The target was bacterial dihydrofolate reductase.

Target sequence: MRISTIAAVASNGVIGKDNGLVWSLPTDMRFFMETTAGHVVITGRKNYESIPEKYRPLKGRTNIVITRNRDYRAEGAIVVHDLRDALDKAHAMGETECFIIGGGQIYRHALVGNMVDTQYITHVDASPEGDAYYPENAWSNWSEEQLQSHDADEKHDHAYVIKRYERPSS

Starting minibinder sequence: MKYTIEEVVEAIEEASKKGLQKEAGFAYDHYKDVPYEELSKEDFALAALWLVIEEGLTPEEAVKKFANN

Backbone model:
């Protein structure tokens, strides 16, 4: 099973703040939807709850939510208590590519643990204030492929480039 | 159609004025495979608003495209 991350990351490493996303990028949202459609998505509880309740779980995807709260219930989602269990469930379901969609602690656990095969990163040309970060140097020495680029416009607060990073060959 | 095109266009414009652009993407992803007849006017408009934003369609074009999905 391929283990992938997908994230929008500012120039200063910010991925979010207490009140959610710090920018609006409609075309990056399309990329997220198309890339994850039909796959298992793995998320921490706080990131899951940042999705408006009406749209949870993300339709057309198996949603696996990681929380230490043993009493947590998420209708239509699978609740687990660590990242290893989430990955094991995705594998047992016959998933070929699962997506870690955040938040910052989950990205860090996966990347520091060397579990990730592919990183889909939207590089946002901004340096906002934030309190959630993508791990530093996470794609150092990874092969890269540019998938899309978009200039800032009236509907996009910032320019961005979407890249796919693949784990180096052993 | 359960609503006139004009009714949905007006609702799209209201959603845009309220700054619901982030919600529009989630709404489109959620409702794109649901018959539009099952949606409230507000849900239809919010999902169609995403087509205005993403594809640069007019509100009328977005309503017609979403309804024919």
């Amino acid at each position: 099973m391929r283990i992938s991350t997908i994230a929008a990351v500012a120039s200063n490493g910010v991925i979010g703040k207490d009140n959610g996303l710090v920018w609006s990028l409609p075309t990056d949202m399309r990329f997220f939807m198309e890339t994850t459609a039909g796959h298992v998505v793995i998320t921490g509880r706080k990131n899951y709850e940042s999705i408006p309740e009406k749209y949870r779980p993300l339709k057309g995807r198996t949603n696996i939510v990681i929380t230490r709260n043993r009493d947590y219930r998420a209708e239509g989602a699978i609740v687990v208590h660590d990242l290893r269990d989430a990955l094991d469930k995705a594998h047992a379901m016959g998933e070929t590519e699962c997506f870690i969609i955040g938040g910052g602690q989950i990205y860090r656990h996966a990347l520091v643990g060397n579990m990730v095969d592919t990183q889909y990163i939207t590089h946002v040309d901004a340096s906002p204030e934030g309190d959630a970060y993508y791990p530093e140097n996470a794609w150092s020495n990874w092969s890269e492929e540019q998938l899309q680029s978009h200039d800032a416009d009236e509907k996009h607060d910032h320019a961005y480039v979407i890249k796919r990073y693949e784990r180096p060959s052993s | 159609m359960k609503y006139t095109i004009e009714e949905v266009v007006e609702a799209i414009e209201e959603a845009s004025k309220k700054g619901l652009q982030k919600e529009a993407g989630f709404a489109y992803d959620h409702y794109k495979d649901v018959p539009y007849e099952e949606l409230s006017k507000e849900d239809f408009a919010l999902a169609a608003l995403w087509l205005v934003i993403e594809e640069g369609l007019t509100p009328e074009e977005a309503v017609k495209k979403f309804a024919n999905n």

All structures and all gains or losses in binding described here were predicted by computation, and none was checked by experiment.

## Candidate 1: K22H, F26W and A27M

All three mutations fell in the binder's second helix. Lys22 had grazed target Leu21, Ala27 had rested against target Tyr55, and Phe26 had sat among target Met29, Ile51, Pro52, Tyr55 and Leu58. The candidate underperformed the starting design in silico and yielded no reliable complex. The larger side chains at 26 and 27 may have crowded the site, although no single mutation could be blamed.

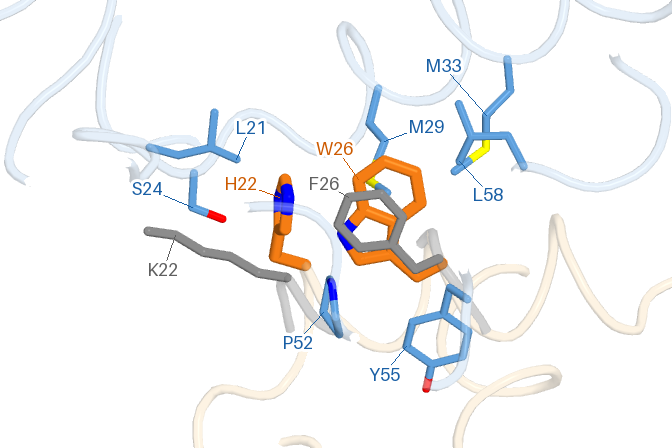
F26W and K22H near target Leu21, Met29 and Tyr55, with old side chains in gray, new ones in orange and target residues in blue. The close-ups each come from a single predicted structure, whose polar contacts are dashed; the discussion ignores those that don't recur across predictions.

## Candidate 2: K22Q

Binder Lys22, only marginally in contact with target Leu21, became glutamine. In silico, the candidate performed on a par with the starting sequence, which remained the working design. Gln22 lay more fully against Leu21, but neither this contact nor the lost charge appeared to matter much.

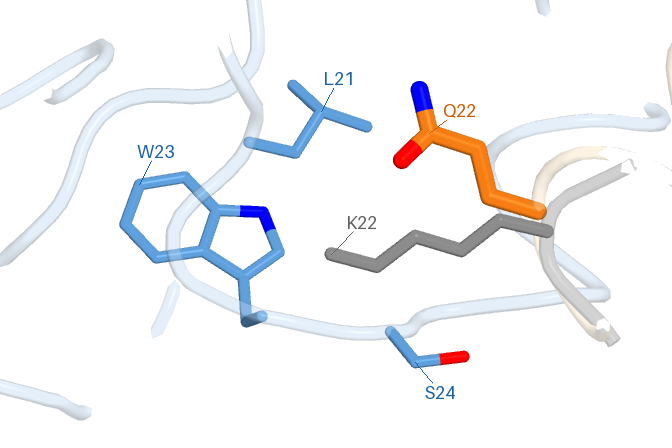
K22Q beside target Leu21, Trp23 and Ser24.

## Candidate 3: F26M

Methionine replaced binder Phe26 in the largely hydrophobic pocket formed by target Met29, Ile51, Pro52, Tyr55 and Leu58. The result underperformed the working design in silico, with no dependable binding mode. Hydrophobicity alone seemed insufficient: a flexible chain probably filled the pocket less well than a broad, rigid ring.

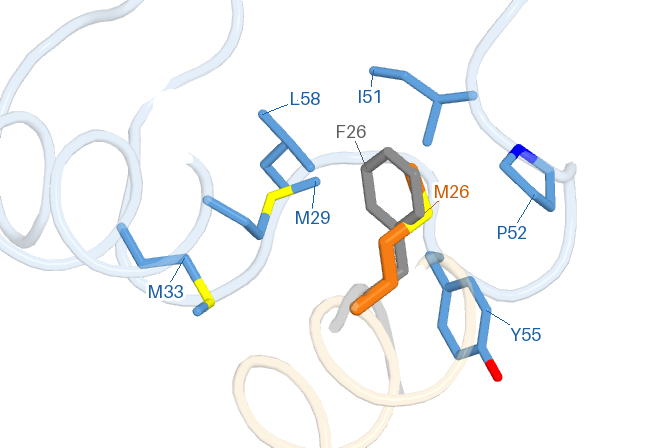
F26M among target Met29, Ile51, Pro52, Tyr55 and Leu58.

## Candidate 4: F26A, V34I and V52F

The pocket residue Phe26 was shortened to alanine, and two peripheral binder valines were enlarged. Val34, in a loop, had skimmed target Lys59, and Val52, in the third helix, had skimmed target Lys155. This combination underperformed by a wide margin in silico and could not be placed convincingly on the target. An emptied pocket was a plausible cause, though the valine mutations may have contributed.

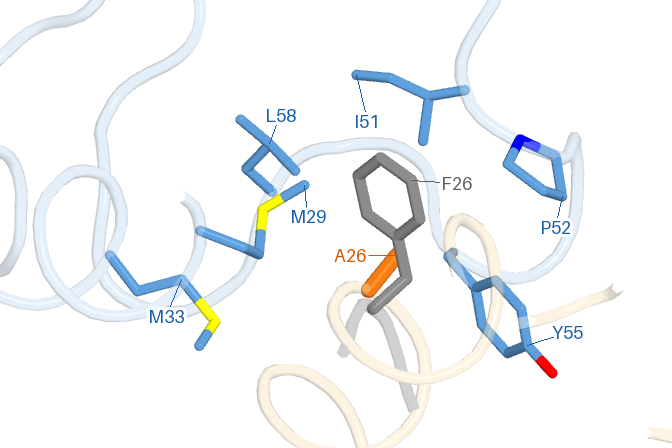
F26A with target Met29, Met33, Tyr55 and Leu58.

## Candidate 5: G25S, V34I and E54H

Binder Gly25 had made glancing contact with target Met29 and Met33, as had Val34 with target Lys59. Glu54, in the binder's third helix, had lain against target Thr27 and Arg30, hydrogen-bonding to the backbone of the former and forming a salt bridge with the latter. In silico the candidate underperformed, and its position on the target was uncertain. Serine may have lacked room, or histidine may have suited the surface poorly, but the effects were not separable.

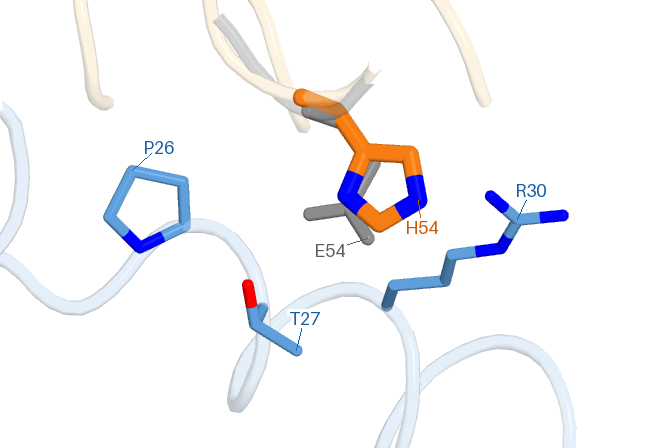
E54H beside target Pro26, Thr27 and Arg30.

## Candidate 6: F26M, A27V and E54K

These mutations replaced the binder's pocket phenylalanine, its alanine against target Tyr55 and its glutamate paired with target Arg30. The candidate greatly underperformed the working design in silico, giving no trustworthy complex. Because the deficit exceeded that of F26M alone, the other mutations probably added to it, perhaps through crowding by valine or repulsion between lysine and Arg30.

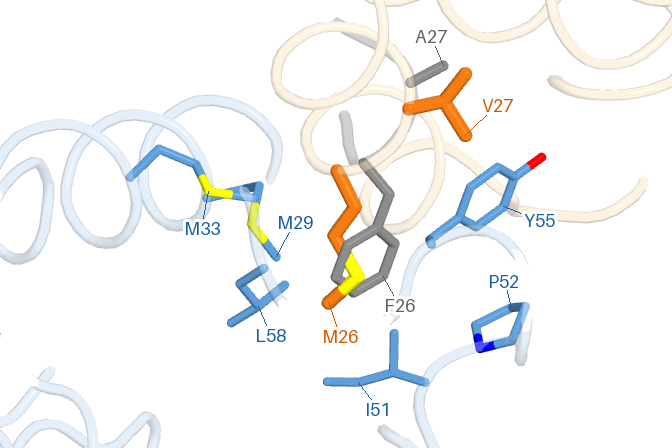
F26M and A27V near target Met29, Pro52, Tyr55 and Leu58.

## Candidate 7: F26R

Arginine was substituted for binder Phe26, whose partners included target Met29, Ile51 and Leu58. Severe underperformance followed in silico, and no binding mode was well supported. Burying a charge among these nonpolar side chains would be costly, which may explain why arginine fared worse than methionine.

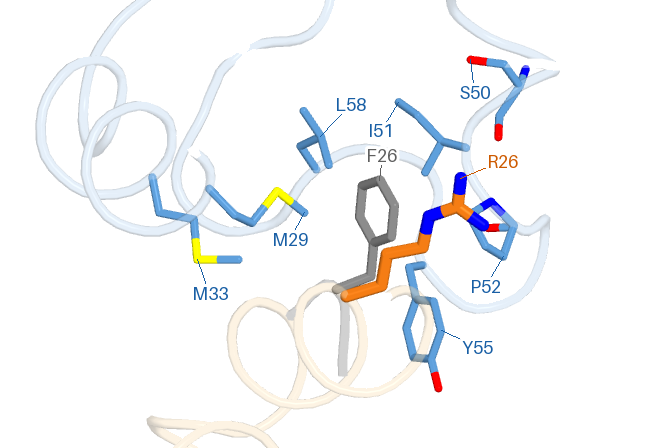
F26R overlaid on the earlier pose, among target Met29, Ile51, Tyr55 and Leu58.

## Candidate 8: D43T

Asp43, in the binder's third helix, had formed a salt bridge with target Lys54 and was changed to threonine. The candidate underperformed heavily in silico, without a credible docked arrangement. Neutral threonine could not preserve the charge pair, which may have anchored this part of the interface; its branched side chain may also have disturbed the helix.

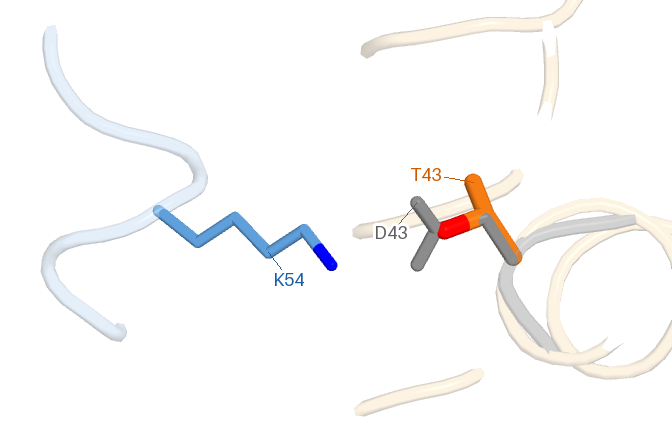
D43T overlaid on the earlier pose, beside target Lys54.

## Candidate 9: K22I, F26Y and L49Y

Binder Lys22 had brushed target Leu21, Phe26 had occupied the hydrophobic pocket, and Leu49, in the third helix, had made no persistent target contact. The candidate outperformed the working design by a large margin in silico and replaced it, carrying all three mutations forward.

Ile22 settled against target Ser24 and Met29. Tyr26 kept every partner of the phenylalanine and added target Met33, while Tyr49 hydrogen-bonded to target Lys155. Binder Tyr31 drew back from target Tyr55, and binder Glu55 lost a salt bridge with target Arg30. Broader packing around a retained aromatic ring plausibly outweighed these losses, but the gain could not be assigned to one mutation.

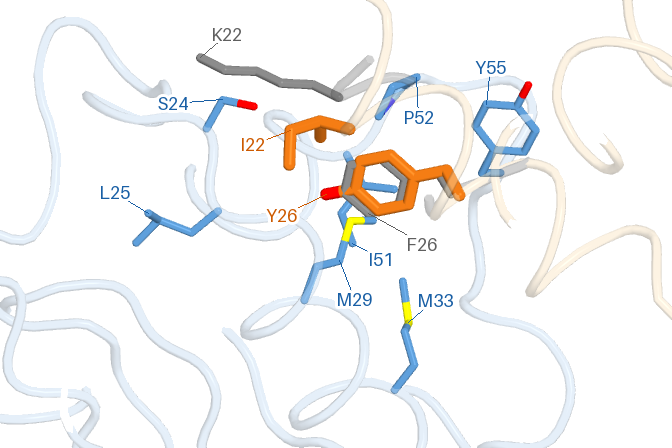
F26Y and K22I with target Ser24, Met29, Met33 and Tyr55.

## Candidate 10: A27I

Binder Ala27, which lay against target Tyr55, was enlarged to isoleucine. In silico this sharply underperformed the new working design, and no reliable complex emerged. The space beside Tyr55 probably admitted only a small side chain, consistent with the earlier candidates containing methionine or valine here.

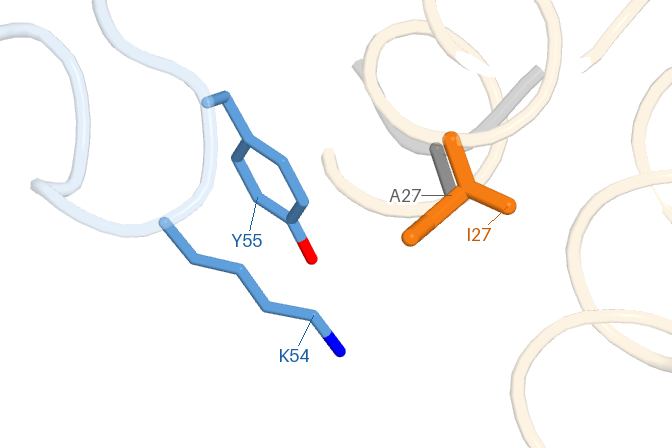
A27I next to target Lys54 and Tyr55.

## Candidate 11: Q21I, I22T and Y26R

In the binder's second helix, Gln21 had contacted target Pro26 and Lys155, Ile22 had contacted target Ser24 and Met29, and Tyr26 had filled the pocket. The triple mutant markedly underperformed in silico, leaving its placement unresolved. Arginine at 26 had already been unfavorable alone and was the likeliest cause, so little could be concluded about the other positions.

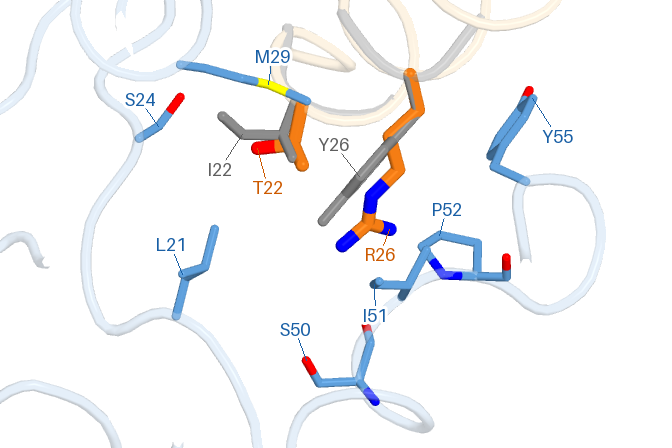
Y26R and I22T overlaid on the earlier pose, near target Ser24, Met29 and Tyr55.

## Candidate 12: Y26H

Histidine took the place of binder Tyr26, which had touched target Met29, Met33, Ile51, Pro52, Tyr55 and Leu58. This candidate underperformed in silico. His26 retained Met29, Pro52 and Tyr55 but lost the remaining partners, suggesting that its ring was too small and polar to fill the pocket.

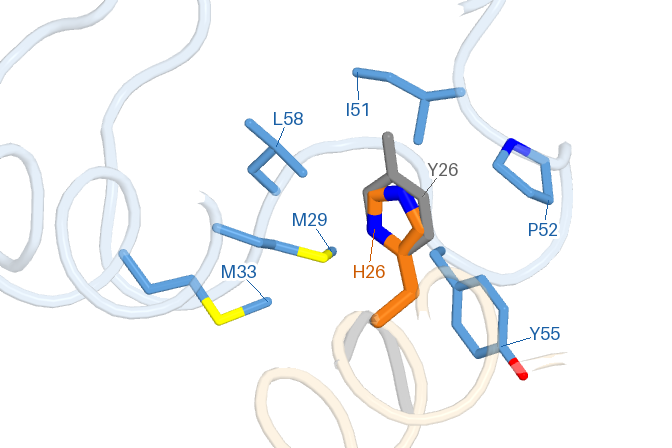
Y26H among target Met29, Met33, Ile51, Pro52, Tyr55 and Leu58.

## Candidate 13: E23D

Glu23, in the binder's second helix and only just in reach of target Tyr55, was shortened to aspartate. The mutation caused substantial underperformance in silico. Asp23 grazed target Pro52 and Tyr55, while binder Ile22 lost target Ser24 and binder Tyr49 lost its hydrogen bond to target Lys155. These contacts did not explain so large an effect; aspartate's weaker helix propensity may have contributed.

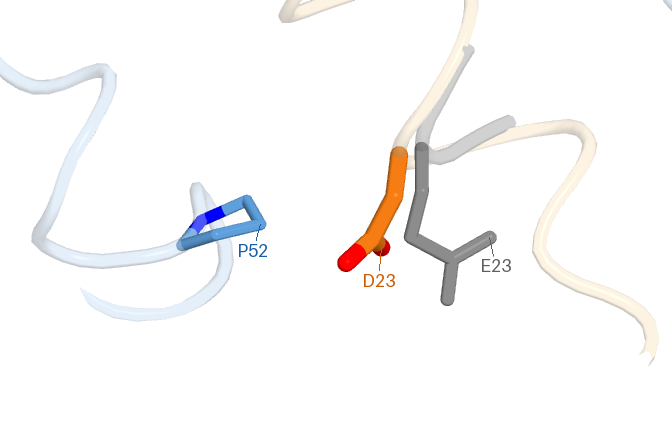
E23D near target Pro52.

## Candidate 14: W50F

Trp50, in the binder's third helix, had covered target Pro26, Met29 and Arg30 and was replaced by phenylalanine. The candidate roughly matched the working design in silico and was not adopted. Phe50 kept Pro26 and Arg30, and binder Glu55 regained its salt bridge with Arg30. Binder Ile22 lost target Ser24 and Met29, and the Tyr49 hydrogen bond disappeared. The smaller ring apparently sufficed, perhaps helped by the restored charge pair.

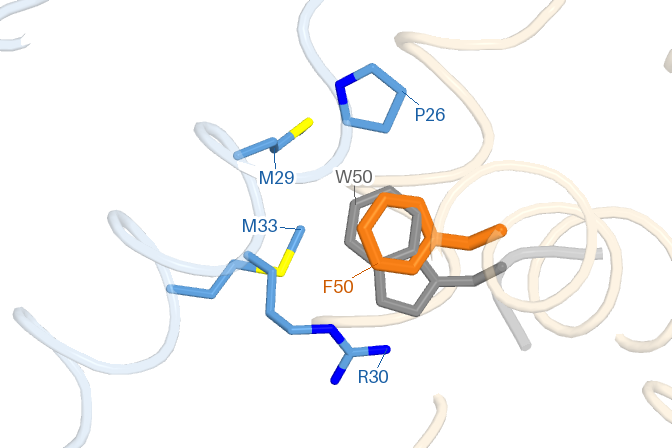
W50F with target Pro26, Met29, Arg30 and Met33.

## Candidate 15: I22W, G25T and Y31K

Binder Ile22 had rested on target Ser24 and Met29. Gly25 had lightly touched target Met29 and Met33, and Tyr31 had been at the fringe of target Lys54 and Tyr55. In silico, the candidate underperformed considerably and gave no well-defined complex. Added bulk at 22 or 25 may have pushed the helix away, or the new lysine may have repelled target Lys54.

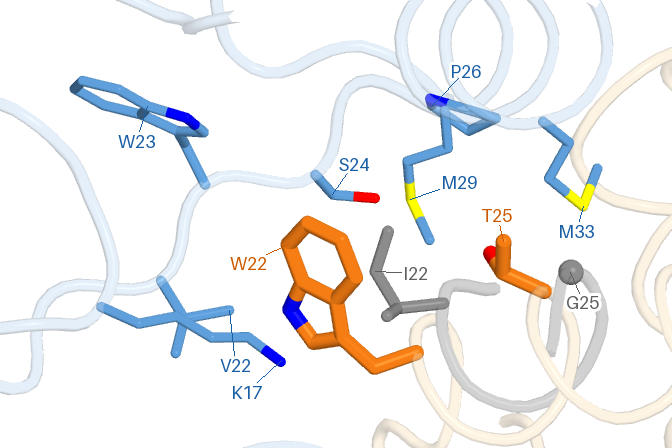
I22W and G25T near target Trp23, Ser24, Met29 and Met33.

## Candidate 16: I53W

Ile53, in the binder's third helix and in contact with target Pro26, became tryptophan. It underperformed the working design in silico. Trp53 reached target Ser24 as well as Pro26, and binder Glu55 paired with target Arg30. However, binder Tyr49 and Glu54 lost their hydrogen bonds to target Lys155 and the Thr27 backbone, respectively. The bulky ring may have shifted the helix into a poorer fit.

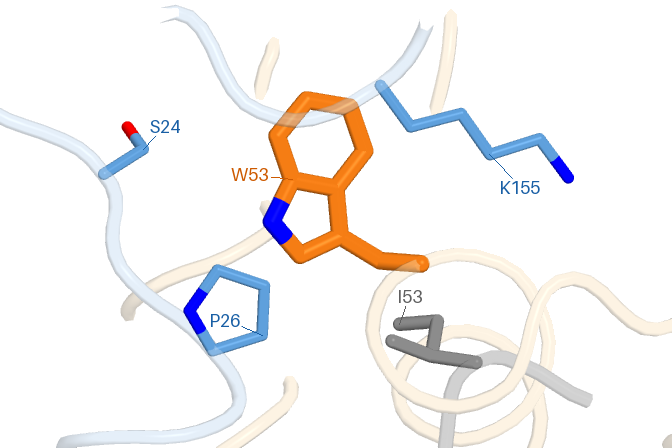
I53W with target Ser24, Pro26 and Lys155.

## Candidate 17: E54I

Isoleucine replaced binder Glu54, which had lain against target Thr27 and Arg30, with hydrogen bonds to Thr27 and a salt bridge to Arg30. The candidate outperformed the working design in silico, and the mutation was retained.

Ile54 nestled against target Pro26, Thr27 and Arg30. Binder Gln21 gained hydrogen bonds to target Ser24 and the backbone of Lys155, whereas Tyr49 lost its bond to Lys155. Exposed polar pairs compete with water, so nonpolar packing on this target helix may have been worth more than the interactions surrendered. That reading also fitted the candidates containing the more polar histidine or lysine here.

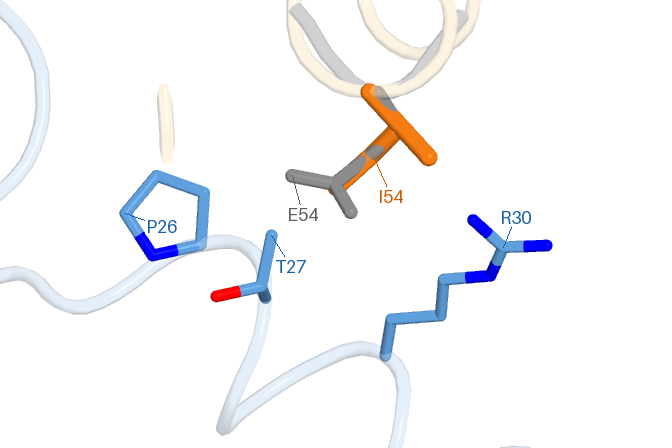
E54I against target Pro26, Thr27 and Arg30.

## The final design and the target's preferences

Candidate 17 was the best design overall. Carrying K22I, F26Y, L49Y and E54I, it far outperformed the starting design in silico, and its interface was predicted with confidence.

Final sequence: MKYTIEEVVEAIEEASKKGLQIEAGYAYDHYKDVPYEELSKEDFALAAYWLVIIEGLTPEEAVKKFANN

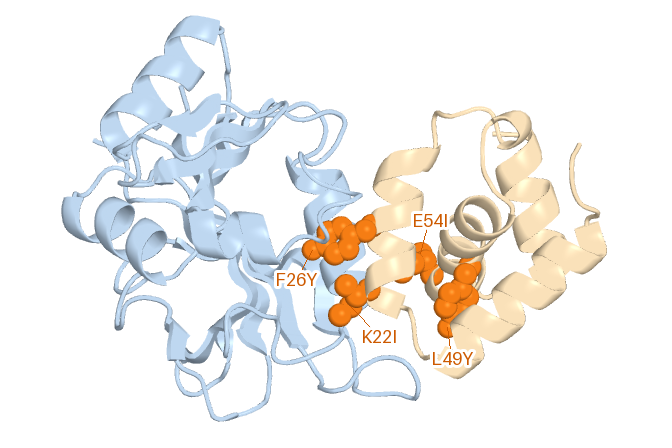
The final complex, with the target in pale blue, the binder in pale orange and side chains that differed from the start as orange spheres.

The predictions favored a six-membered aromatic ring, tyrosine or phenylalanine, at binder position 26, in the pocket lined by target Met29, Met33, Ile51, Pro52, Tyr55 and Leu58. They also favored a small residue at 27 against target Tyr55, and aspartate at 43 opposite target Lys54. A second patch, around target Pro26, Thr27 and Arg30, suited an aromatic residue at binder position 50 and isoleucine at 53 and 54.

Around these patches, binder Gln21 hydrogen-bonded to target Ser24 and Lys155, Asp29 paired with target Arg61, and His30 made a backbone hydrogen bond with target Lys59, although none was tested alone. Ile22 finished against target Leu21 and Ser24, while the Tyr49 hydrogen bond appeared dispensable.

The predictions argued against charged, flexible or undersized side chains at binder position 26, added bulk at 27 or 53, shortening Glu23 to aspartate, and giving up the salt bridge made by Asp43.